# Supplementary Note: Stepwise Variants of a 65-Residue Minibinder against a Glyoxalase/fosfomycin resistance/dioxygenase domain-containing protein

Target, Glyoxalase/fosfomycin resistance/dioxygenase domain-containing protein: MGFSLFINFDGDCRQAVDFYAHAFDSEVQGLMTFSEMPPDPTYVVSEEDRDKVMYCSMMIGGTNVMFSYVPSGMPFTRGNSISPVVSMKKDADVSRAFDRLKAGGTVDMELQTTFWSPLYGMVTDRFGVSWQLMIDE

Starting minibinder, the first reference: SRMKKRILQEALETAKALLGSKEEQEEAMKRFKEFVSELDEQDAQAALGQAYIFFRMFDHKRKQQ

Backbone model:
């Protein structure tokens, strides 16, 4: 039983996963590229896509988060209706992740005390993903 | 690695079968569940994720034709 998240990208998936690994002090796991796809006569992987991330994951806030690149020609739209929430035990960890995520992005709510958390903030990162970070007591 | 190659092969076969008849879908799901049951948590999640990715790719390509 559980919940997980799959974040898709249309071009910058390698850059994004490296960015999140740094932001959350995490490690990219299970990396698979399109060049590793078994040959199939009905699907040809473009040269542009061959080295791109087909799948990988990393632990963020105790959850295994999955990442993929949307192949060329497939539809992709990044909306604003989903915003991952990451809760952590230590103020320093929340502050560090928030500061790293905001690099090149937009701070939607500065880290502050709210009635639901001693330390809470909202940031849209430079890839357009909106995060909420908070202390989990 | 050998497990990565197995995951990709099983995921691809499953994804293609899911685009087939109802009977093919049911058989593929049974086989894939048995394969995933052999895996640790990380590899199981990768197998499921990869099957979804291949399914989306092949379903999209089919619908363009």
């Amino acid at each position: 039983m559980g919940f997980s998240l799959f974040i898709n990208f249309d071009g910058d998936c390698r850059q994004a996963v490296d960015f999140y690994a740094h932001a959350f002090d995490s490690e990219v796991q299970g990396l698979m590229t399109f060049s590793e796809m078994p040959p199939d006569p009905t699907y040809v992987v473009s040269e542009e896509d061959r080295d791109k991330v087909m799948y990988c994951s990393m632990m963020i806030g105790g959850t295994n988060v999955m990442f993929s690149y949307v192949p060329s020609g497939m539809p992709f739209t990044r909306g604003n209706s989903i915003s991952p929430v990451v809760s952590m035990k230590k103020d320093a960890d929340v502050s560090r992740a928030f500061d790293r995520l905001k690099a090149g992005g937009t701070v939607d709510m500065e880290l502050q005390t709210t009635f639901w958390s001693p330390l809470y903030g909202m940031v849209t990162d430079r890839f357009g993903v909106s995060w909420q970070l908070m202390i989990d007591e | 690695s050998r497990m990565k190659k197995r995951i990709l092969q099983e995921a691809l076969e499953t994804a293609k079968a899911l685009l087939g008849s109802k009977e093919e879908q049911e058989e593929a799901m049974k086989r894939f569940k048995e394969f995933v049951s052999e895996l640790d948590e990380q590899d199981a999640q990768a197998a499921l994720g990869q099957a979804y990715i291949f399914f989306r790719m092949f379903d999209h390509k089919r619908k363009q034709q």

Nothing here is measured in a laboratory: the structures are computed, and each effect is called from how a structure prediction model scores the interface.

## 1. K16A/R56E

In the reference, binder Lys16 on helix 1 forms a salt bridge with target Asp40, a loop residue, and Arg56 on helix 3 rests against target Met74. The double variant removes the first side chain's charge and reverses the second's. It is computed to be unfavorable, and the reference stands. The model no longer places either new side chain reliably. Alanine cannot replace a salt bridge, which may contribute, but the two mutations are not separated.

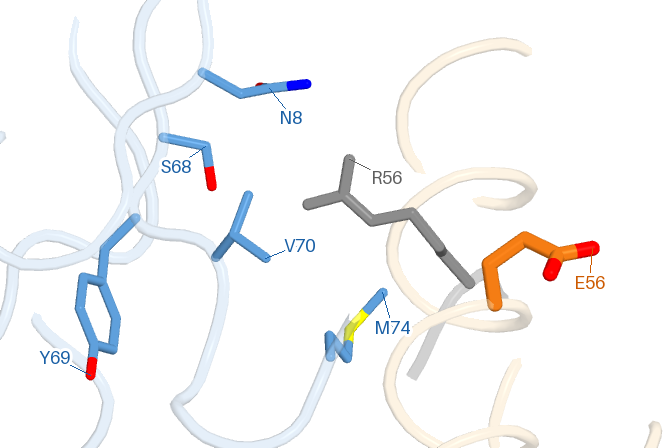
Close-up of R56E, with the old side chain in gray, the new one in orange and target residues, including Met74 and Ser68, in blue. Throughout, dashed lines are the polar contacts of just the one model drawn; some don't hold up in repeat predictions, and the text doesn't count them.

## 2. Q42H/F58H

Both mutations lie on binder helix 3. Gln42 contacts target Gln29, while Phe58 covers Met37, Asp40 and Tyr43 on the target. Histidine at both positions is computed to be unfavorable, so the reference is kept. Neither histidine has a dependable position in the model. At 58, a smaller, more polar ring probably suits Met37 and Tyr43 less well than phenylalanine does, though Q42H could also be at fault.

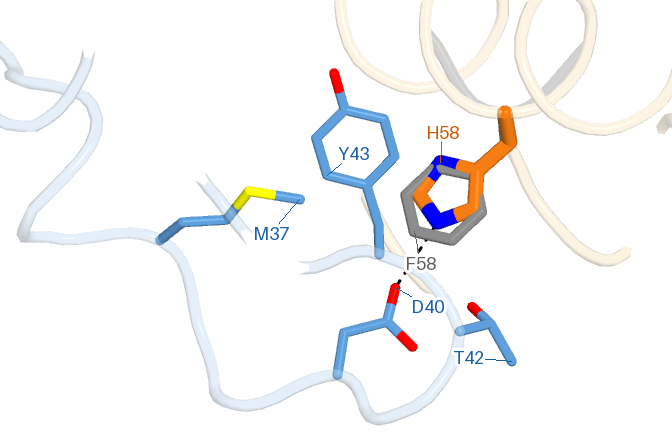
Close-up of F58H near target Met37, Asp40, Thr42 and Tyr43.

## 3. F58Y/K61T

Phe58 is changed again, this time to tyrosine, together with Lys61, which lies against target Thr42 and Tyr43. The pair is computed to be neutral, and neither mutation is carried forward. Tyr58 keeps all three of phenylalanine's contacts and adds a hydrogen bond to Asp40. Thr61 only grazes Tyr43, and binder Lys16 loses its packing against Asp40. A gain at 58 may be offset by the shorter side chain at 61.

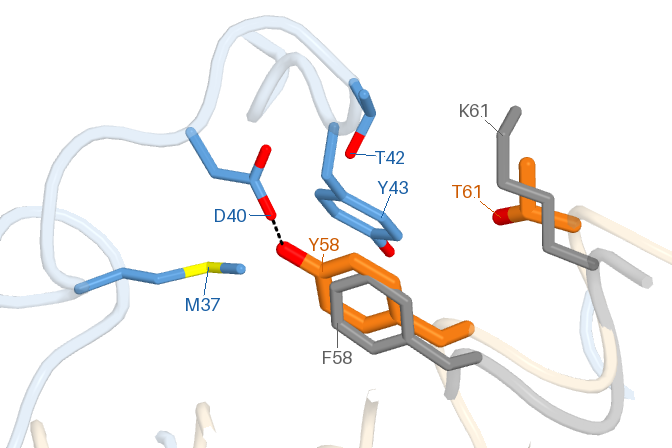
Close-up of F58Y and K61T beside target Met37, Asp40, Thr42 and Tyr43.

## 4. A46K/M57Y

Ala46 sits against target Tyr55. Met57, also on helix 3, reaches a mostly nonpolar group on the target: Phe34, Met37, Tyr43 and Pro71. The variant with lysine at 46 and tyrosine at 57 is computed to be unfavorable and is set aside. The model gives no trustworthy placement for either residue. Both replacements are larger than the originals or differently shaped, so poor fit is possible, but the contacts cannot show which one matters.

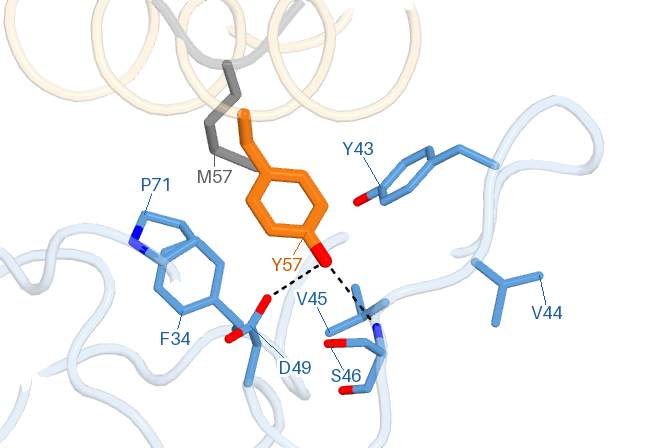
Close-up of M57Y with target residues including Phe34, Tyr43 and Pro71.

## 5. Y52L

Tyr52 on helix 3 touches a single target residue, Phe6, on a strand. Replacing it with leucine is computed to be neutral; the reference keeps its tyrosine. Leu52 makes no lasting contact with the target. As this mutation is tested alone, the result suggests that the Tyr52–Phe6 contact adds little to the predicted interface.

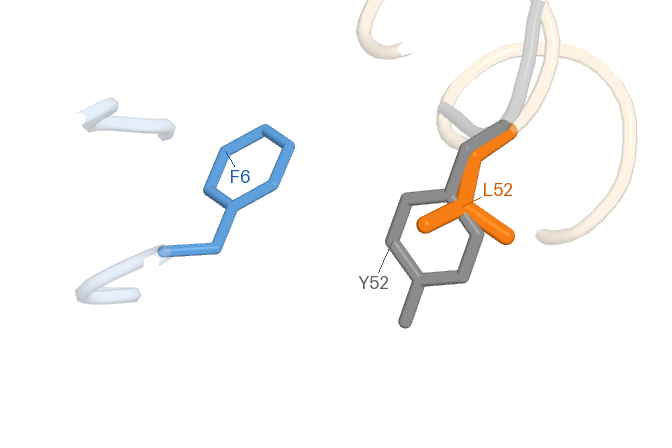
Close-up of Y52L and target Phe6.

## 6. Q42E/A46Y

Here Gln42, next to target Gln29, becomes glutamate, and Ala46, against target Tyr55, becomes tyrosine. The combination is computed to be unfavorable, leaving the reference unchanged. Neither side chain is positioned with confidence. Tyrosine is far larger than alanine and may not fit where Ala46 sits, although the new negative charge at 42 cannot be excluded as the cause.

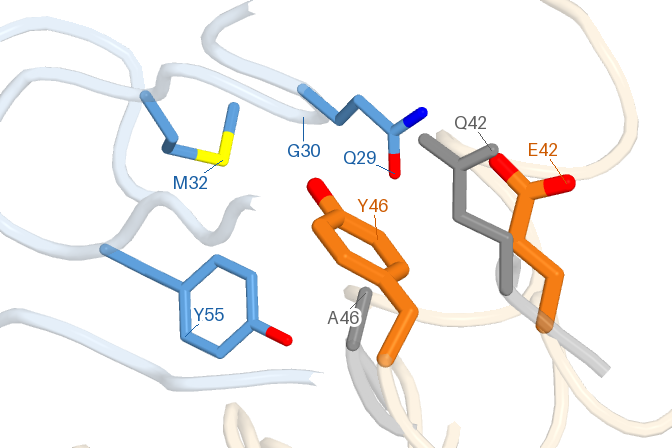
Close-up of Q42E and A46Y with target Gln29, Gly30, Met32 and Tyr55.

## 7. L8Q/H60R

Leu8 on helix 1 packs against target Met32, Glu36 and Pro38. At the far end of helix 3, His60 touches Met74 and hydrogen-bonds to the backbone of Gly73. Changing them to glutamine and arginine is computed to be unfavorable, and neither mutation is retained. With both new residues poorly placed in the model, the contacts do not explain the result or divide it between the two positions.

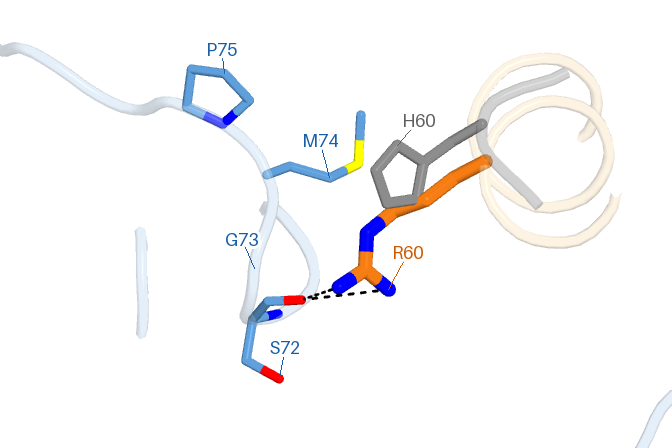
Close-up of H60R near target Ser72, Gly73, Met74 and Pro75.

## 8. H60N

His60 is now changed alone, to asparagine, with its Met74 packing and its hydrogen bond to the Gly73 backbone both at stake. The mutation is computed to be neutral, so the reference remains as it was. Asn60 still packs against Met74 but loses the hydrogen bond, and binder Ile7 loses its contact with Met32. The Gly73 hydrogen bond therefore seems to carry little weight in the prediction.

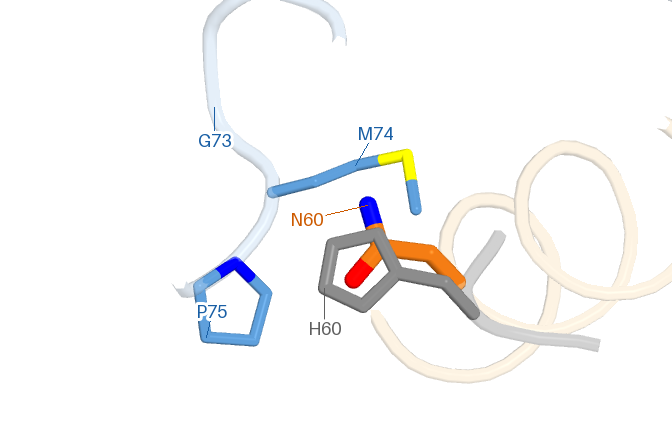
Close-up of H60N with target Gly73, Met74 and Pro75.

## 9. L12H/Q50V

Leu12 on helix 1 packs against target Pro38, and Gln50 on helix 3 against Met32 and Met54. This variant puts histidine at 12 and valine at 50. It is computed to be favorable and becomes the new reference, carrying both mutations. His12 keeps Pro38 and adds packing and a hydrogen bond to Asp40; Val50 contacts Met32 and Tyr55. Elsewhere, Lys16 gains a hydrogen bond to Thr42, while Ile7, Ile53 and Met57 each lose a contact. A polar partner for Asp40 and a nonpolar one for Met32 both make chemical sense, but their shares are unknown.

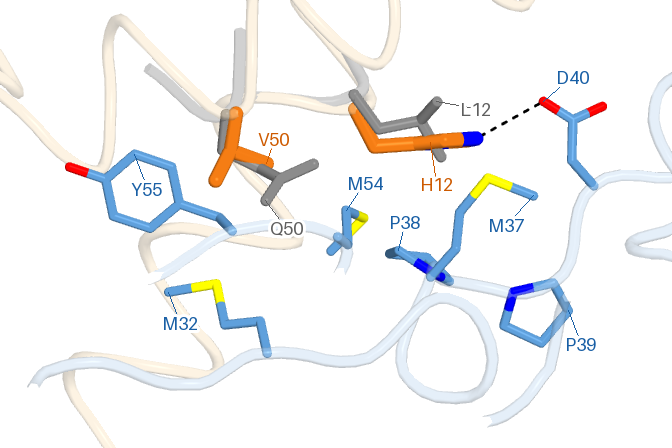
Close-up of L12H and Q50V among target residues including Met32, Pro38, Asp40 and Tyr55.

## 10. V50L/K61Y

The newly introduced Val50, against target Met32 and Tyr55, is changed to leucine, and Lys61, against Tyr43, to tyrosine. Together the mutations are computed to be unfavorable; the reference keeps valine and lysine. Leu50 holds both of valine's contacts and adds Met54, whereas Tyr61 barely meets Thr42. Met57 and Phe58 also gain contacts, and Ile53 loses Met54. The wider contact at 50 does not explain the poorer result, and the role of 61 is unresolved.

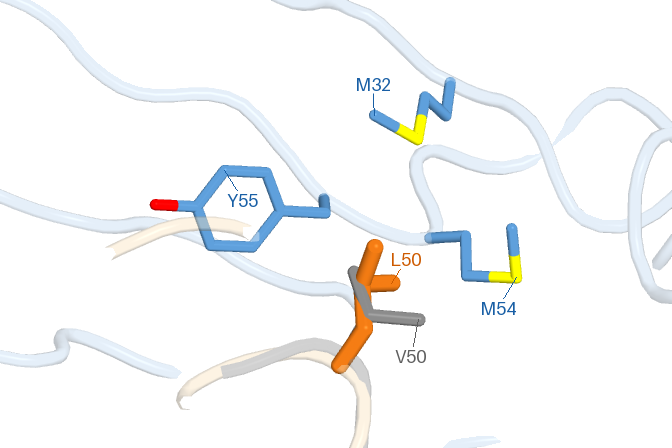
Close-up of V50L with target Met32, Met54 and Tyr55.

## 11. H12L/Q42L

This variant returns position 12 to leucine, giving up histidine's hydrogen bond to target Asp40, and replaces Gln42, which hydrogen-bonds to Gln29. The outcome is computed to be neutral, and the reference retains His12 and Gln42. Leu12 packs against Pro38 only, and Leu42 moves to Asn64. Lys16 loses its hydrogen bond to Thr42, while Met57 and Phe58 gain packing. New nonpolar contacts may compensate for the lost polar ones.

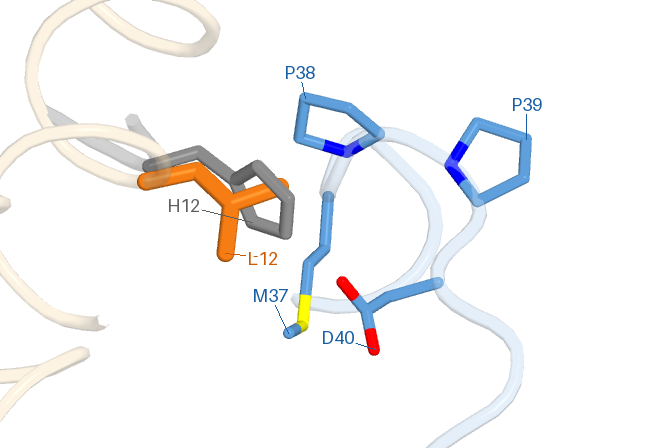
Close-up of H12L beside target Met37, Pro38, Pro39 and Asp40.

## 12. V50F

Val50, in contact with target Met32 and Tyr55, is replaced by phenylalanine as the only mutation. This is computed to be unfavorable, and valine stays in the reference. Phe50 touches Met32, Met54 and Tyr55, and Met57 and Phe58 each gain a contact, yet Lys4 loses its hydrogen bond to the Leu31 backbone. The larger ring may fit only by disturbing its surroundings.

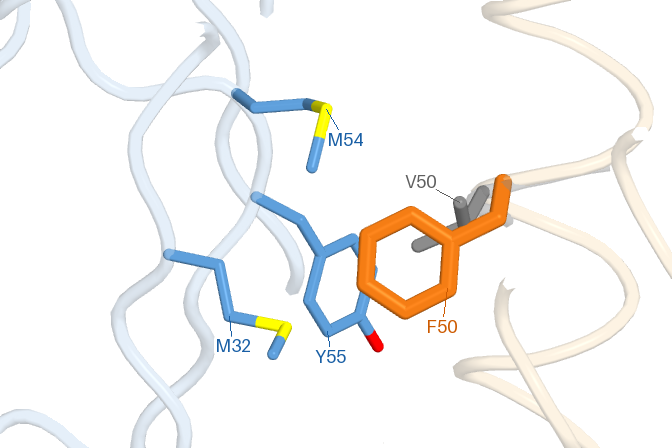
Close-up of V50F with target Met32, Met54 and Tyr55.

## 13. G49V/F54Y

Gly49 on helix 3 scarcely meets target Phe6 and Tyr55, while Phe54 packs against Met37, Pro38 and Met54. Valine at 49 and tyrosine at 54 are computed to be favorable together, and both enter the new reference. Val49 packs firmly against Phe6 and Tyr55; Tyr54 keeps the two methionines but leaves Pro38. Around them, His12 gains Met37, and Val50 exchanges Met32 for Met54. Valine offers a nonpolar side chain where glycine has none, a likely but unisolated benefit.

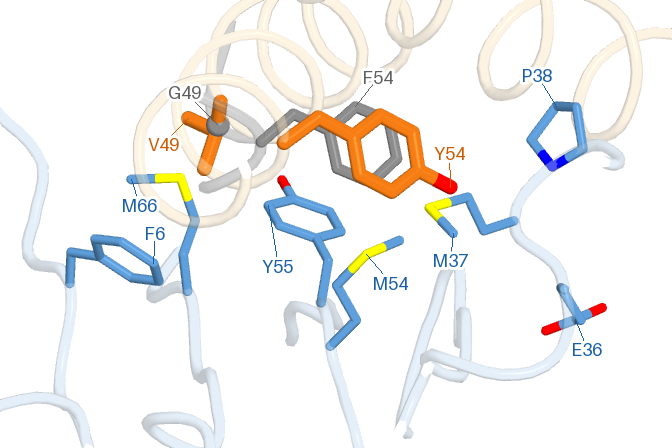
Close-up of G49V and F54Y with target residues including Phe6, Met37, Met54 and Tyr55.

## 14. H12N/M57L

His12 now packs against target Met37, Pro38 and Asp40, with a hydrogen bond to Asp40, and Met57 packs against Phe34, Tyr43 and Pro71. Asparagine at 12 with leucine at 57 is computed to be strongly unfavorable, so neither is adopted. Asn12 retains only Pro38, while Leu57 keeps its three contacts and adds Met37. Hydrogen bonds from Lys16 and Lys61 to Thr42 also disappear. The contacts do not fully account for so large an effect, since H12L/Q42L lost similar polar contacts without harm.

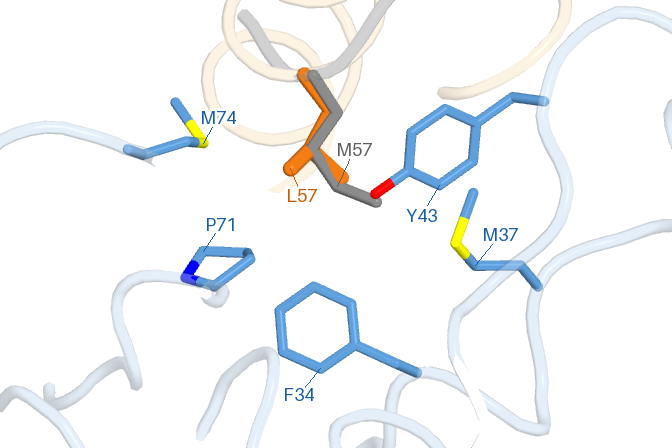
Close-up of M57L with target residues including Phe34, Met37, Tyr43 and Pro71.

## 15. L8N

Binder Leu8 on helix 1 packs against target Met32 and Glu36. Its replacement by asparagine, a single mutation, is computed to be favorable, and L8N joins the reference. Asn8 keeps Met32 and hydrogen-bonds to the Glu36 backbone. Lys4 gains Gly30 and Tyr52 regains Phe6, though Met57 loses Pro71. A polar side chain can form a hydrogen bond that leucine cannot, which probably helps.

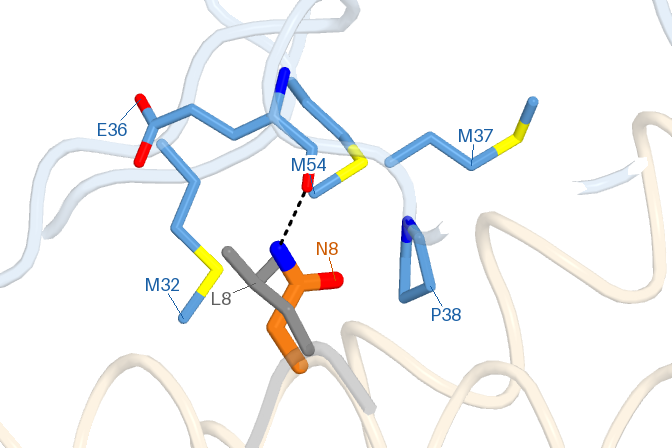
Close-up of L8N with target residues including Met32, Glu36 and Pro38.

## 16. Q9E/H60E

Gln9 on helix 1 just brushes target Pro38, and His60 packs against Met74. Glutamate at both positions is computed to be unfavorable, and the reference is unchanged. Glu9 behaves much as glutamine did, but Glu60 hardly reaches Met74, and Arg56 loses its hydrogen bonds to target Asn8 and Ser68. A charged acid is probably a poor match for Met74, though the mutations are not tested apart.

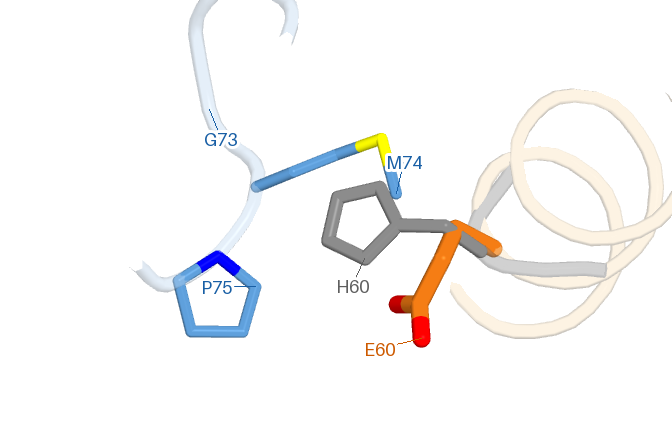
Close-up of H60E with target Gly73, Met74 and Pro75.

## Final design

The best design overall is the variant from section 15, carrying L8N/L12H/G49V/Q50V/F54Y. Relative to the starting minibinder, it is computed to be strongly favorable.

Final minibinder: SRMKKRINQEAHETAKALLGSKEEQEEAMKRFKEFVSELDEQDAQAALVVAYIYFRMFDHKRKQQ

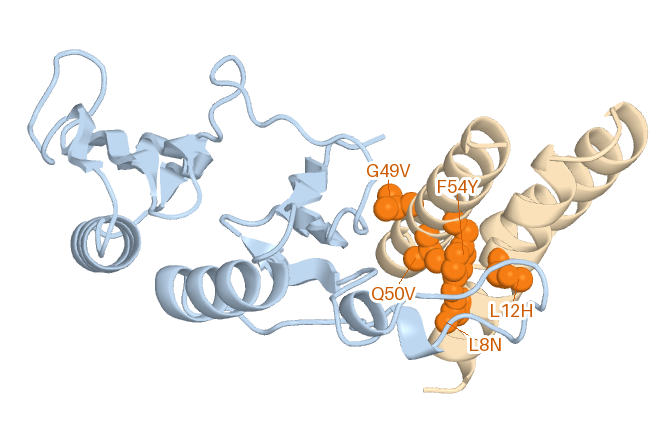
The whole final complex, with the target in pale blue, the binder in pale orange and the side chains that differ from the start as orange spheres.

## What this target wants from a binder

The predictions favor two binder helices with different roles. Helix 1 supplies mainly polar contacts: Lys4 pairs with target Glu36, Asn8 hydrogen-bonds to the Glu36 backbone, and His12 and Lys16 meet Asp40. Asn8 has the clearest support, having been tested alone. Histidine at 12 arrived with Q50V, and leucine there was neutral alongside Q42L, so its own value is uncertain.

Helix 3 needs nonpolar side chains of the right size. Valine at 50 suits Met32 and Tyr55; phenylalanine alone is unfavorable there, and leucine is unfavorable alongside K61Y, so more contact is not automatically better. Valine at 49 fills space beside Phe6 and Tyr55, though its benefit is not separated from that of Tyr54. Met57 is best left alone, as is small Ala46, since every variant changing either was unfavorable, albeit in pairs. Position 58 appears to tolerate a large aromatic ring, phenylalanine or tyrosine, better than histidine.

Positions 52 and 60 are more forgiving: Y52L and H60N are each neutral. Even so, the predictions advise against arginine or glutamate at 60, and against removing the positive charges at 16 and 56 together, with the caveat that these warnings come from double variants.